# Side-chain swaps in an antibody Fv against ribosomal protein uS15

The target was uS15, an RNA-binding protein of the small ribosomal subunit. The site was a largely helical surface rich in lysine and arginine.

Target sequence: MYLDQKEKEDIFTKHGKGAKDTGSAEGQIALFTYRINHLTGHLKKNRKDYNTERSLVKLVGKRRSLLDYLTKKDVLRYRAIVKELGLRK

Starting Fv: VH: QVQLQQPGAELVRPGASVKLSCKASGYIFTEYLMNWFKQRPDQGLEWIGRIIPVNDIAHYNQKFKDKAILTVDRSSSTAYMQLSSLTSEDSAVYYCTRENVSDDDDYYLDYWGQGTSVTVSS VL: DVVMTQTPLSLPVSLGDQASISCRSSQTVVDSDGNTYLHWYLQKPGQSPKLLIYKVSNRASGVPDRFSGSGSGTDFTLKISRVEAEDLGVYFCSQSLQTTLTFGGGTKLEIK

Folding the sequences together gives this model.
């Protein structure tokens, strides 16, 4: 597994409300971003991995759903996490 | 309303290159895969390749590896296919088509462009 | 590559008849997840293909219930219970299990 529990906890500590805050929108968006970047790196090495292509695009959609939720709930939190993770443009 | 807009026709000379466009609208471009197909009048559909718009990574049918280059412009939600060293065998209708990647794992081609008819004439 | 073989190549029918189209794959299109990635498309004259049936038997949105799909393993069938004039065109089966997407050669449905 490319993410162990400590790595997930570090993501939620940095972007969420703490290591145990696995439900925060910001933490989940950060987790999906990490996974998307990991799969992108994998595809650069293994260009014939169709399952990884599909999984990557699914994660993009899931992250978008959370970003849409956050935009509707609190646009300032949305802007902060987008800037923090470099997701604009 | 999802649309994939392709130009209707291209007339090109042998040996030239052509860059075909596919402008997407009505959905978030980076959340889907984009595939390209070739269809000749008396033949079926041949898969050319697919591109992942979010990261520009493309995968090609071995047959087209030296013929086609797939790119995207995320700012205009447009996919492109460049065909090089054109011959009469490249005369065909070329389609872009969006691949469904929902959590239901359906993986079908849900929207198609209207196709660009490429004619390579001497 | 997975070769998709359709029969018949041409299928002339009268309006109201039942039509049946066969598709055979050269290897299984069933994934380890239990899903069967076999789809049917209709290409009407002068148009691009449109999804008709996905994953063997599921009708796409807006597809009438006179269309049904069945099959398993490597052998699949599309049936039209009562052919209408709007059903004219070329029917393709396809698989999306393998990296290289492949289509059958097509079956042309013609009204006599």

All structures and binding effects here were inferred by computation, not observed. H: and L: mark the heavy and light chains, target residues have no prefix, and numbering is sequential along each chain.

At the start, CDR-H1 lay against R64, CDR-H2 reached from T40 to V60, CDR-H3 met Y50, R54, V57 and K58, and CDR-L3 touched Y50 and R54. Each mutant was compared with the baseline, the best design up to that point.

## H:I52S, H:I57E and L:S96G

With H:I52S, H:I57E and L:S96G, predicted binding got worse. H:I52 had rested against E53, H:I57 against T40, L43 and K44, and the L:S96 backbone had hydrogen-bonded to R54. The mutant could not be placed reliably. Losing two isoleucines plausibly cost nonpolar contact, though no swap was isolated.

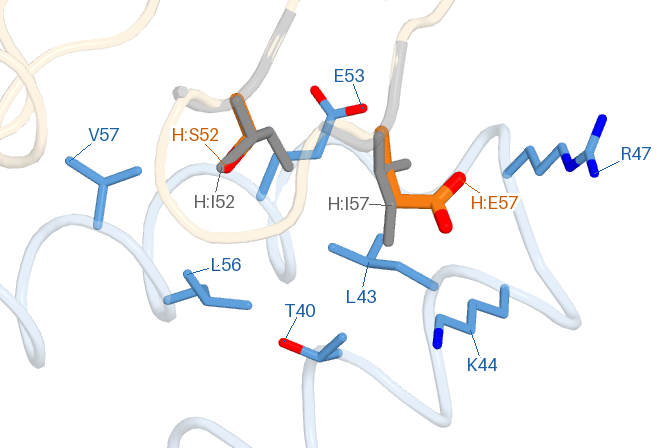
H:I57E and H:I52S overlaid on the baseline pose near T40, L43, K44 and E53, with old side chains gray, new ones orange and target residues blue. Each close-up shows one of several predicted models, with close polar atoms joined by dashes; some don't hold up in repeat predictions, and the text doesn't count them.

## H:I28T

H:I28T yielded a predicted binder equivalent to the baseline. The isoleucine had leaned on R64, whereas the smaller threonine made no lasting contact. That CDR-H1 contact appeared dispensable.

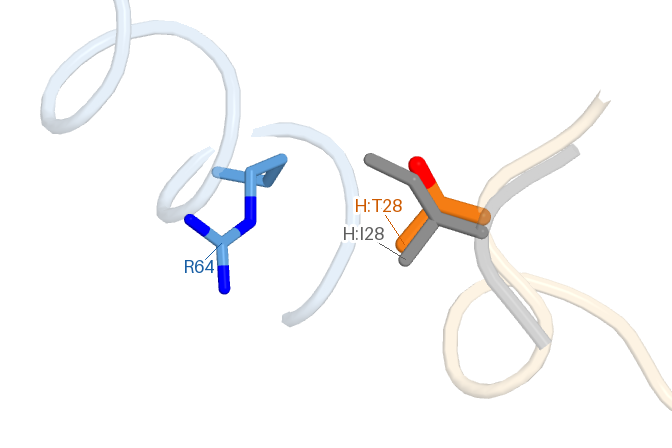
H:I28T beside R64.

## H:L33E, H:V54E and H:D105M

Together, H:L33E, H:V54E and H:D105M seemed to diminish predicted affinity. H:L33 had covered R54 and V57, H:V54 had met V60, and H:D105 had formed a salt bridge with K58. No trustworthy pose emerged. Even on a basic target, carboxylates may have been poor partners for valines, and methionine could not pair with lysine's charge.

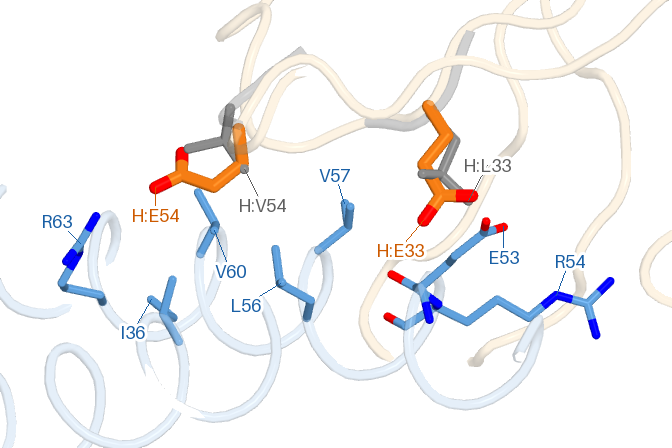
H:L33E and H:V54E overlaid on the baseline pose near R54, V57 and V60.

## H:Y32W, H:S102V and H:D103S

When it came to H:Y32W, H:S102V and H:D103S, modelled binding stayed about where it was. The old residues had only grazed V57, K58 and K62. Tryptophan now lay against R64, while valine brushed G61 and R64 and serine brushed S65. These positions seemed peripheral, and the baseline was kept.

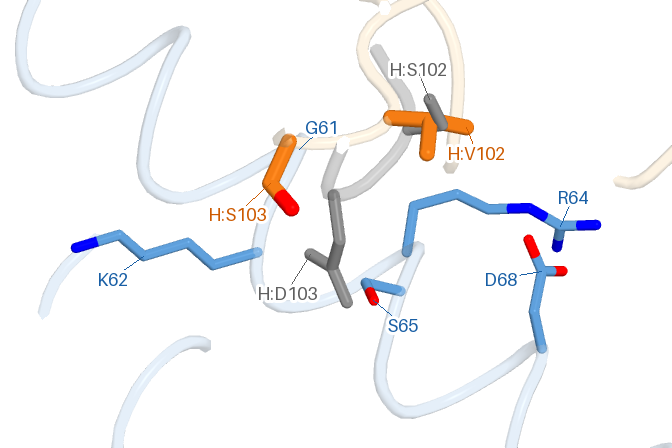
H:S102V and H:D103S near G61, K62, R64 and S65, with the old binder overlaid on the new pose.

## H:E31N

H:E31N produced a looser binder in the prediction. The glutamate had contacted G61 and formed a salt bridge with R64; with asparagine, the pose was uncertain. The shorter, neutral amide could not supply an ion pair, suggesting that charge mattered here.

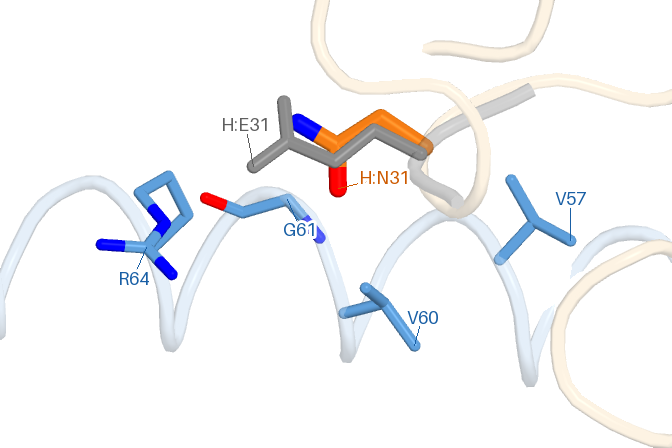
H:E31N overlaid on the baseline pose near G61 and R64.

## H:V101G, H:S102N and H:Y107W

H:V101G, H:S102N and H:Y107W appeared to lower computed affinity. H:V101 had touched V57, H:S102 had skimmed K58, and H:Y107 had lain along R54 and K58, hydrogen-bonding to the lysine. The new contacts could not be resolved. Removing valine's side chain or tyrosine's hydroxyl could each have contributed.

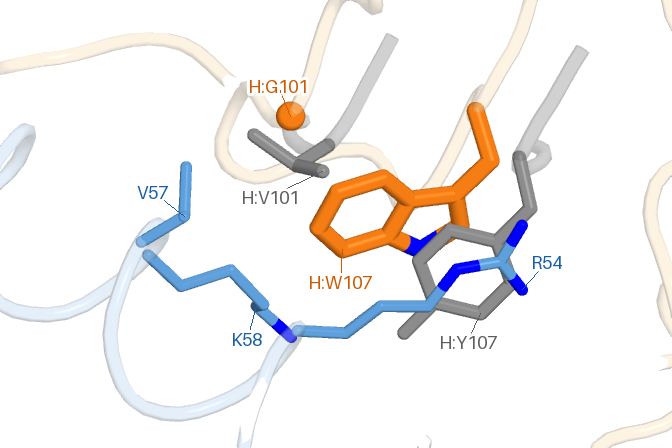
H:Y107W and H:V101G near R54, V57 and K58.

## H:E99K, H:V101T and H:S102L

For H:E99K, H:V101T and H:S102L, expected binding worsened, and no dependable pose was found. H:E99 had hydrogen-bonded to Y50 and paired with R54, so lysine there could have repelled the arginine. Threonine also added polarity where H:V101 had met V57, and leucine added bulk near K58, leaving the cause unassigned.

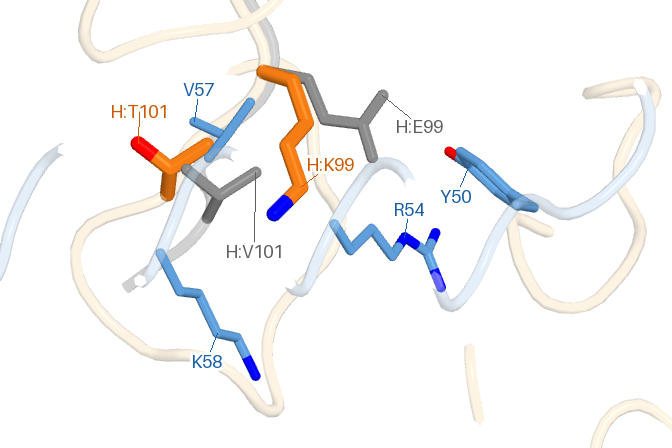
H:V101T and H:E99K overlaid on the baseline pose near Y50, R54 and V57.

## L:L97P

Applied to this binder, L:L97P gave roughly equivalent predicted binding. Leucine's faint contact with Y50 disappeared, as did the L:S96 hydrogen bond to R54 and the packing of H:Y107 against K58. H:H59 gained contact with Y50, perhaps compensating. The swap was not kept.

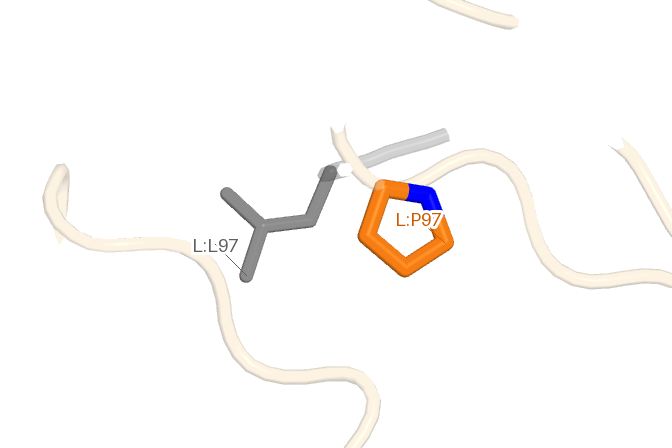
L:L97P, with no target residue close enough to draw.

## L:S96L

L:S96L seemed to enhance predicted affinity greatly, and it entered the baseline. Leucine kept serine's backbone hydrogen bond to R54, and H:V101 now also touched that arginine. The larger side chain may have settled the neighbouring loops around R54, but the contacts did not fully explain so large a gain.

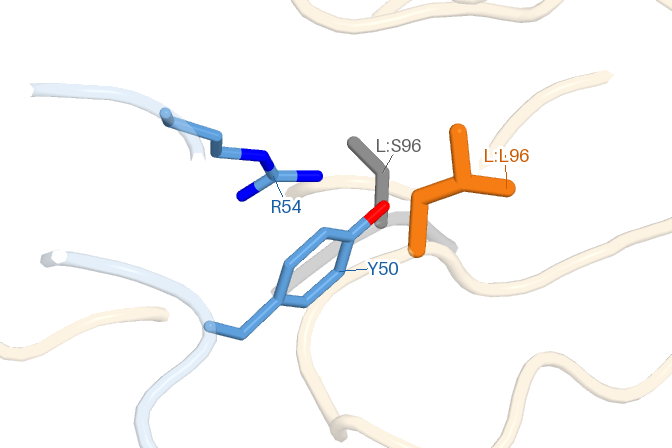
L:S96L near Y50 and R54.

## H:E99Q

With H:E99Q, computed binding got worse. Glutamine held neither glutamate's hydrogen bond to Y50 nor its salt bridge to R54, and the pose shifted. H:R50 left Y50, H:Y32 hydrogen-bonded to R64, and H:E31 approached the like-charged D68. Since glutamine is nearly glutamate's shape, the missing charge was the likely cause.

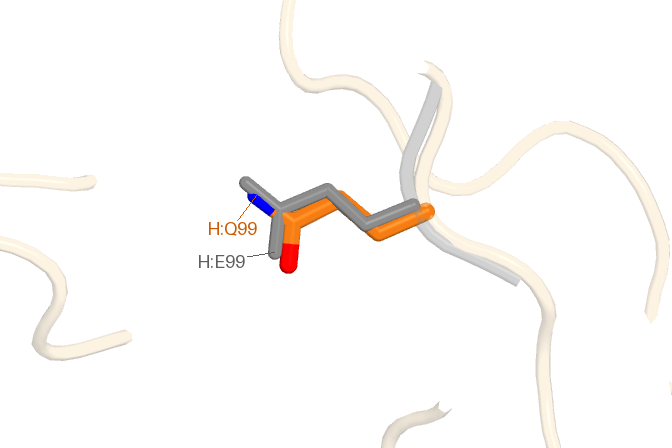
H:E99Q, with the old binder overlaid on the new pose and no target residue close enough to draw.

## H:R50M, H:E99Q and L:L96T

H:R50M, H:E99Q and L:L96T yielded a far looser predicted binder, with no reliable placement. H:R50 had touched Y50 and paired with E53, while H:E99 and L:L96 had both held R54. The drop exceeded that for H:E99Q alone, so losing the arginine, the leucine or both probably added to it.

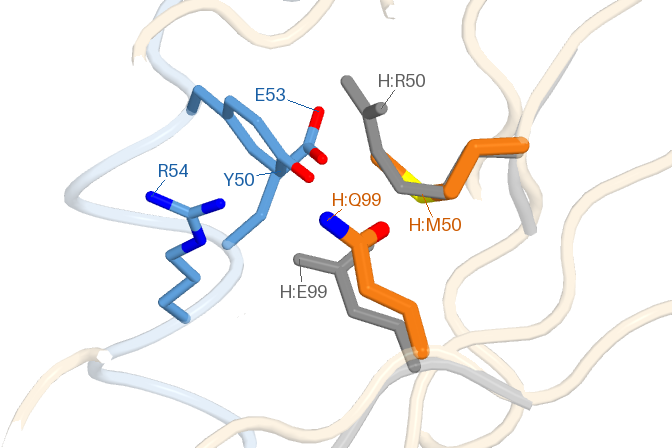
H:E99Q and H:R50M overlaid on the baseline pose near Y50, E53 and R54.

## H:R50V, H:V54L and H:Y107W

H:R50V, H:V54L and H:Y107W appeared to diminish modelled affinity sharply, leaving the pose in doubt. Valine could not replace the salt bridge to E53, tryptophan lacked tyrosine's hydroxyl for K58, and leucine enlarged the side chain facing V60. Their separate effects remained unknown.

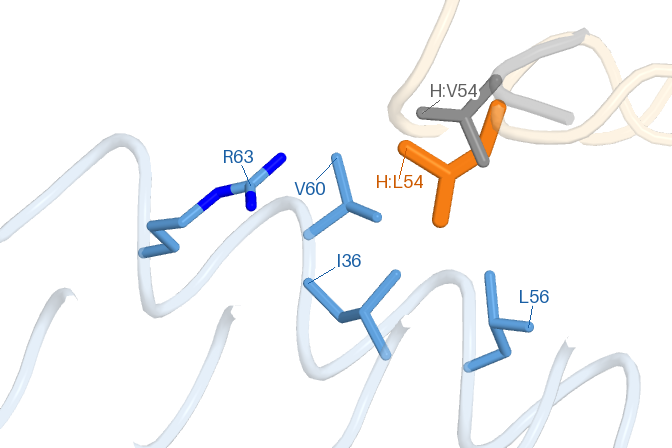
H:V54L overlaid on the baseline pose near I36, L56, V60 and R63.

## H:Y32H, H:D105L and L:L96I

When it came to H:Y32H, H:D105L and L:L96I, predicted binding got much worse, and no credible complex formed. H:Y32 had only brushed V57, but H:D105 had paired with K58 and the L:L96 backbone had bonded to R54. The lost charge was one suspect; isoleucine's branching close to that backbone was another.

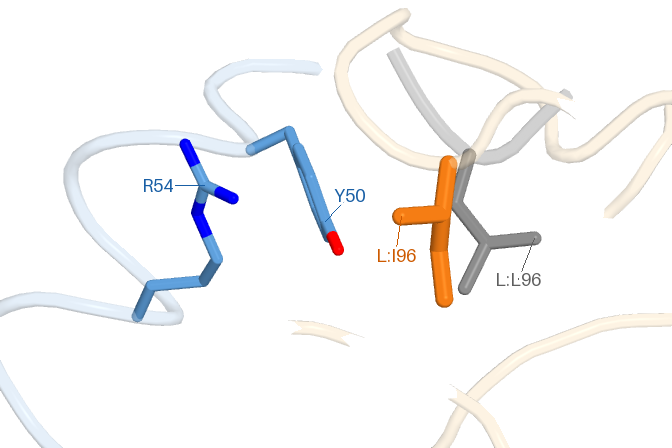
L:L96I near Y50 and R54.

## H:V54Y

H:V54Y yielded a tighter predicted binder, which became the baseline. Valine had reached only V60. Tyrosine kept that contact, extended to I36 and hydrogen-bonded to R63. A ring tipped with a hydroxyl apparently suited this nonpolar patch with its charged rim.

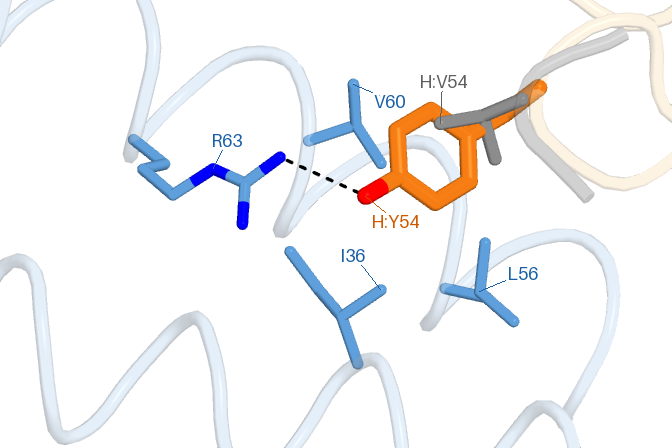
H:V54Y near I36, L56, V60 and R63.

## H:E31D

H:E31D seemed to leave computed affinity intact, and the baseline stood. The shorter aspartate lost G61 but kept the salt bridge to R64. Elsewhere, H:V101 gained K58, while hydrogen bonds from H:A58 to R47 and L:T99 to K48 disappeared. Set beside H:E31N, this suggested that charge mattered more than length.

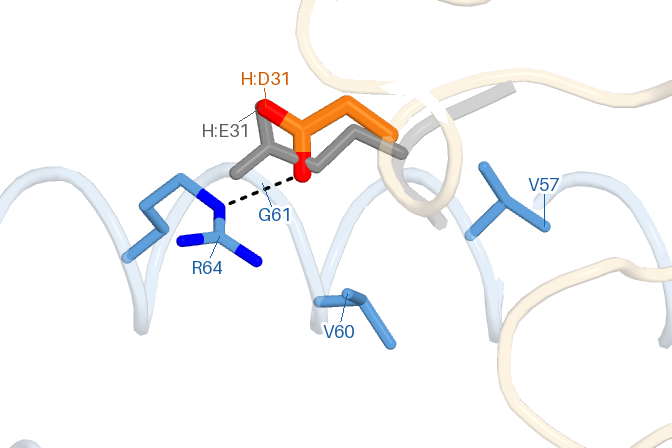
H:E31D near G61 and R64.

## H:E99Q on the H:Y54 baseline

With H:E99Q on this baseline, modelled binding got much worse. The links to Y50 and R54 vanished again, and the pose moved. H:R50 left Y50, and H:Y54 left V60 and hydrogen-bonded to N37. New contacts from H:H59 to Y50 and H:D103 to K62 evidently could not replace the carboxylate's hold.

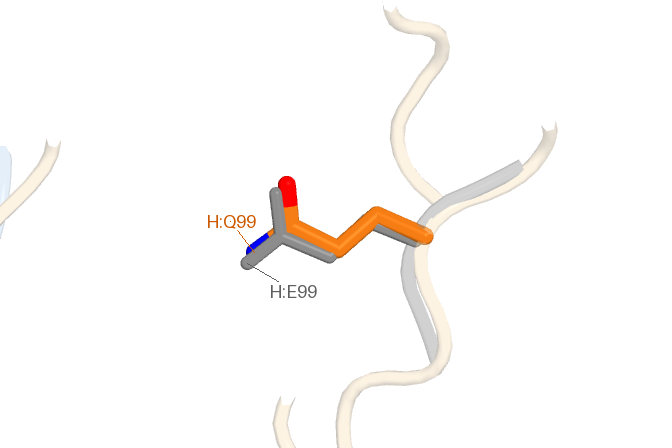
H:E99Q, with the old binder overlaid on the new pose and no target residue within drawing range.

## H:I28T, H:D56G and L:T99S

H:I28T, H:D56G and L:T99S gave a tighter predicted binder, and all three were kept. H:T28 gave up the R64 contact, and neither H:D56 nor H:G56 steadily touched the target. L:S99 lay against Y50, whereas threonine had hydrogen-bonded to the K48 backbone. Framework residue H:R74 newly contacted R88, despite their like charges.

H:I28T alone had been neutral on an earlier baseline, and glycine may have relaxed CDR-H2, but the contacts did not identify the source of the gain.

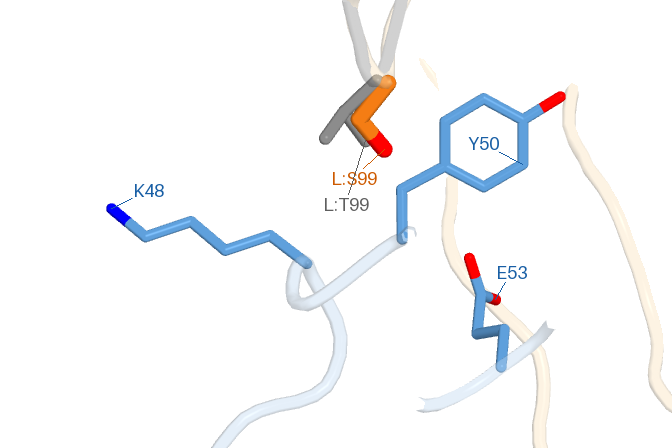
L:T99S near K48, Y50 and E53.

## The resulting design

The best design overall carried L:S96L, H:V54Y, H:I28T, H:D56G and L:T99S. It had a confidently modelled interface and was predicted to bind far better than the start.

Final Fv: VH: QVQLQQPGAELVRPGASVKLSCKASGYTFTEYLMNWFKQRPDQGLEWIGRIIPYNGIAHYNQKFKDKAILTVDRSSSTAYMQLSSLTSEDSAVYYCTRENVSDDDDYYLDYWGQGTSVTVSS VL: DVVMTQTPLSLPVSLGDQASISCRSSQTVVDSDGNTYLHWYLQKPGQSPKLLIYKVSNRASGVPDRFSGSGSGTDFTLKISRVEAEDLGVYFCSQLLQSTLTFGGGTKLEIK

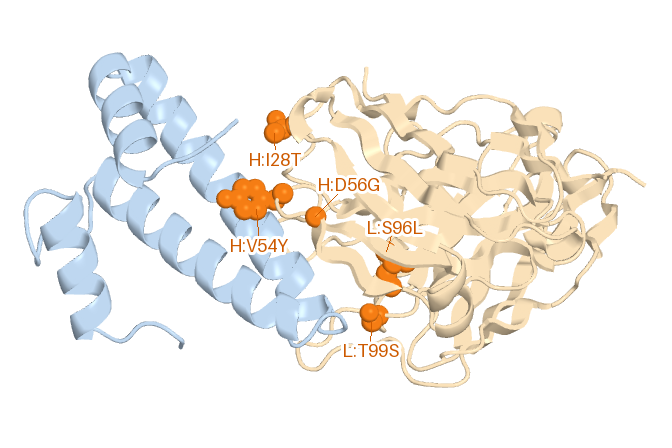
The final complex, with the target pale blue, the binder pale orange and side chains that differ from the start as orange spheres.

## What the target wanted

The predictions favored a firm hold on Y50 and R54, with glutamate at H:99 and leucine at L:96. They also favored tyrosine at H:54, spanning I36, V60 and R63, and an acid of either length at H:31, near R64.

With less certainty, because these were changed only in groups, they favored keeping H:R50 opposite E53, H:D105 and H:Y107 opposite K58, and nonpolar side chains at H:33, H:52, H:57 and H:101. Positions H:28, H:32, H:102, H:103 and L:97 tolerated the swaps in the neutral mutants.

The clearest thing to avoid was neutralizing H:99 or H:31. Mutants that put acids in place of nonpolar contacts also fared poorly, so the predictions favored negative charge where it met a specific basic partner, rather than all over this basic surface.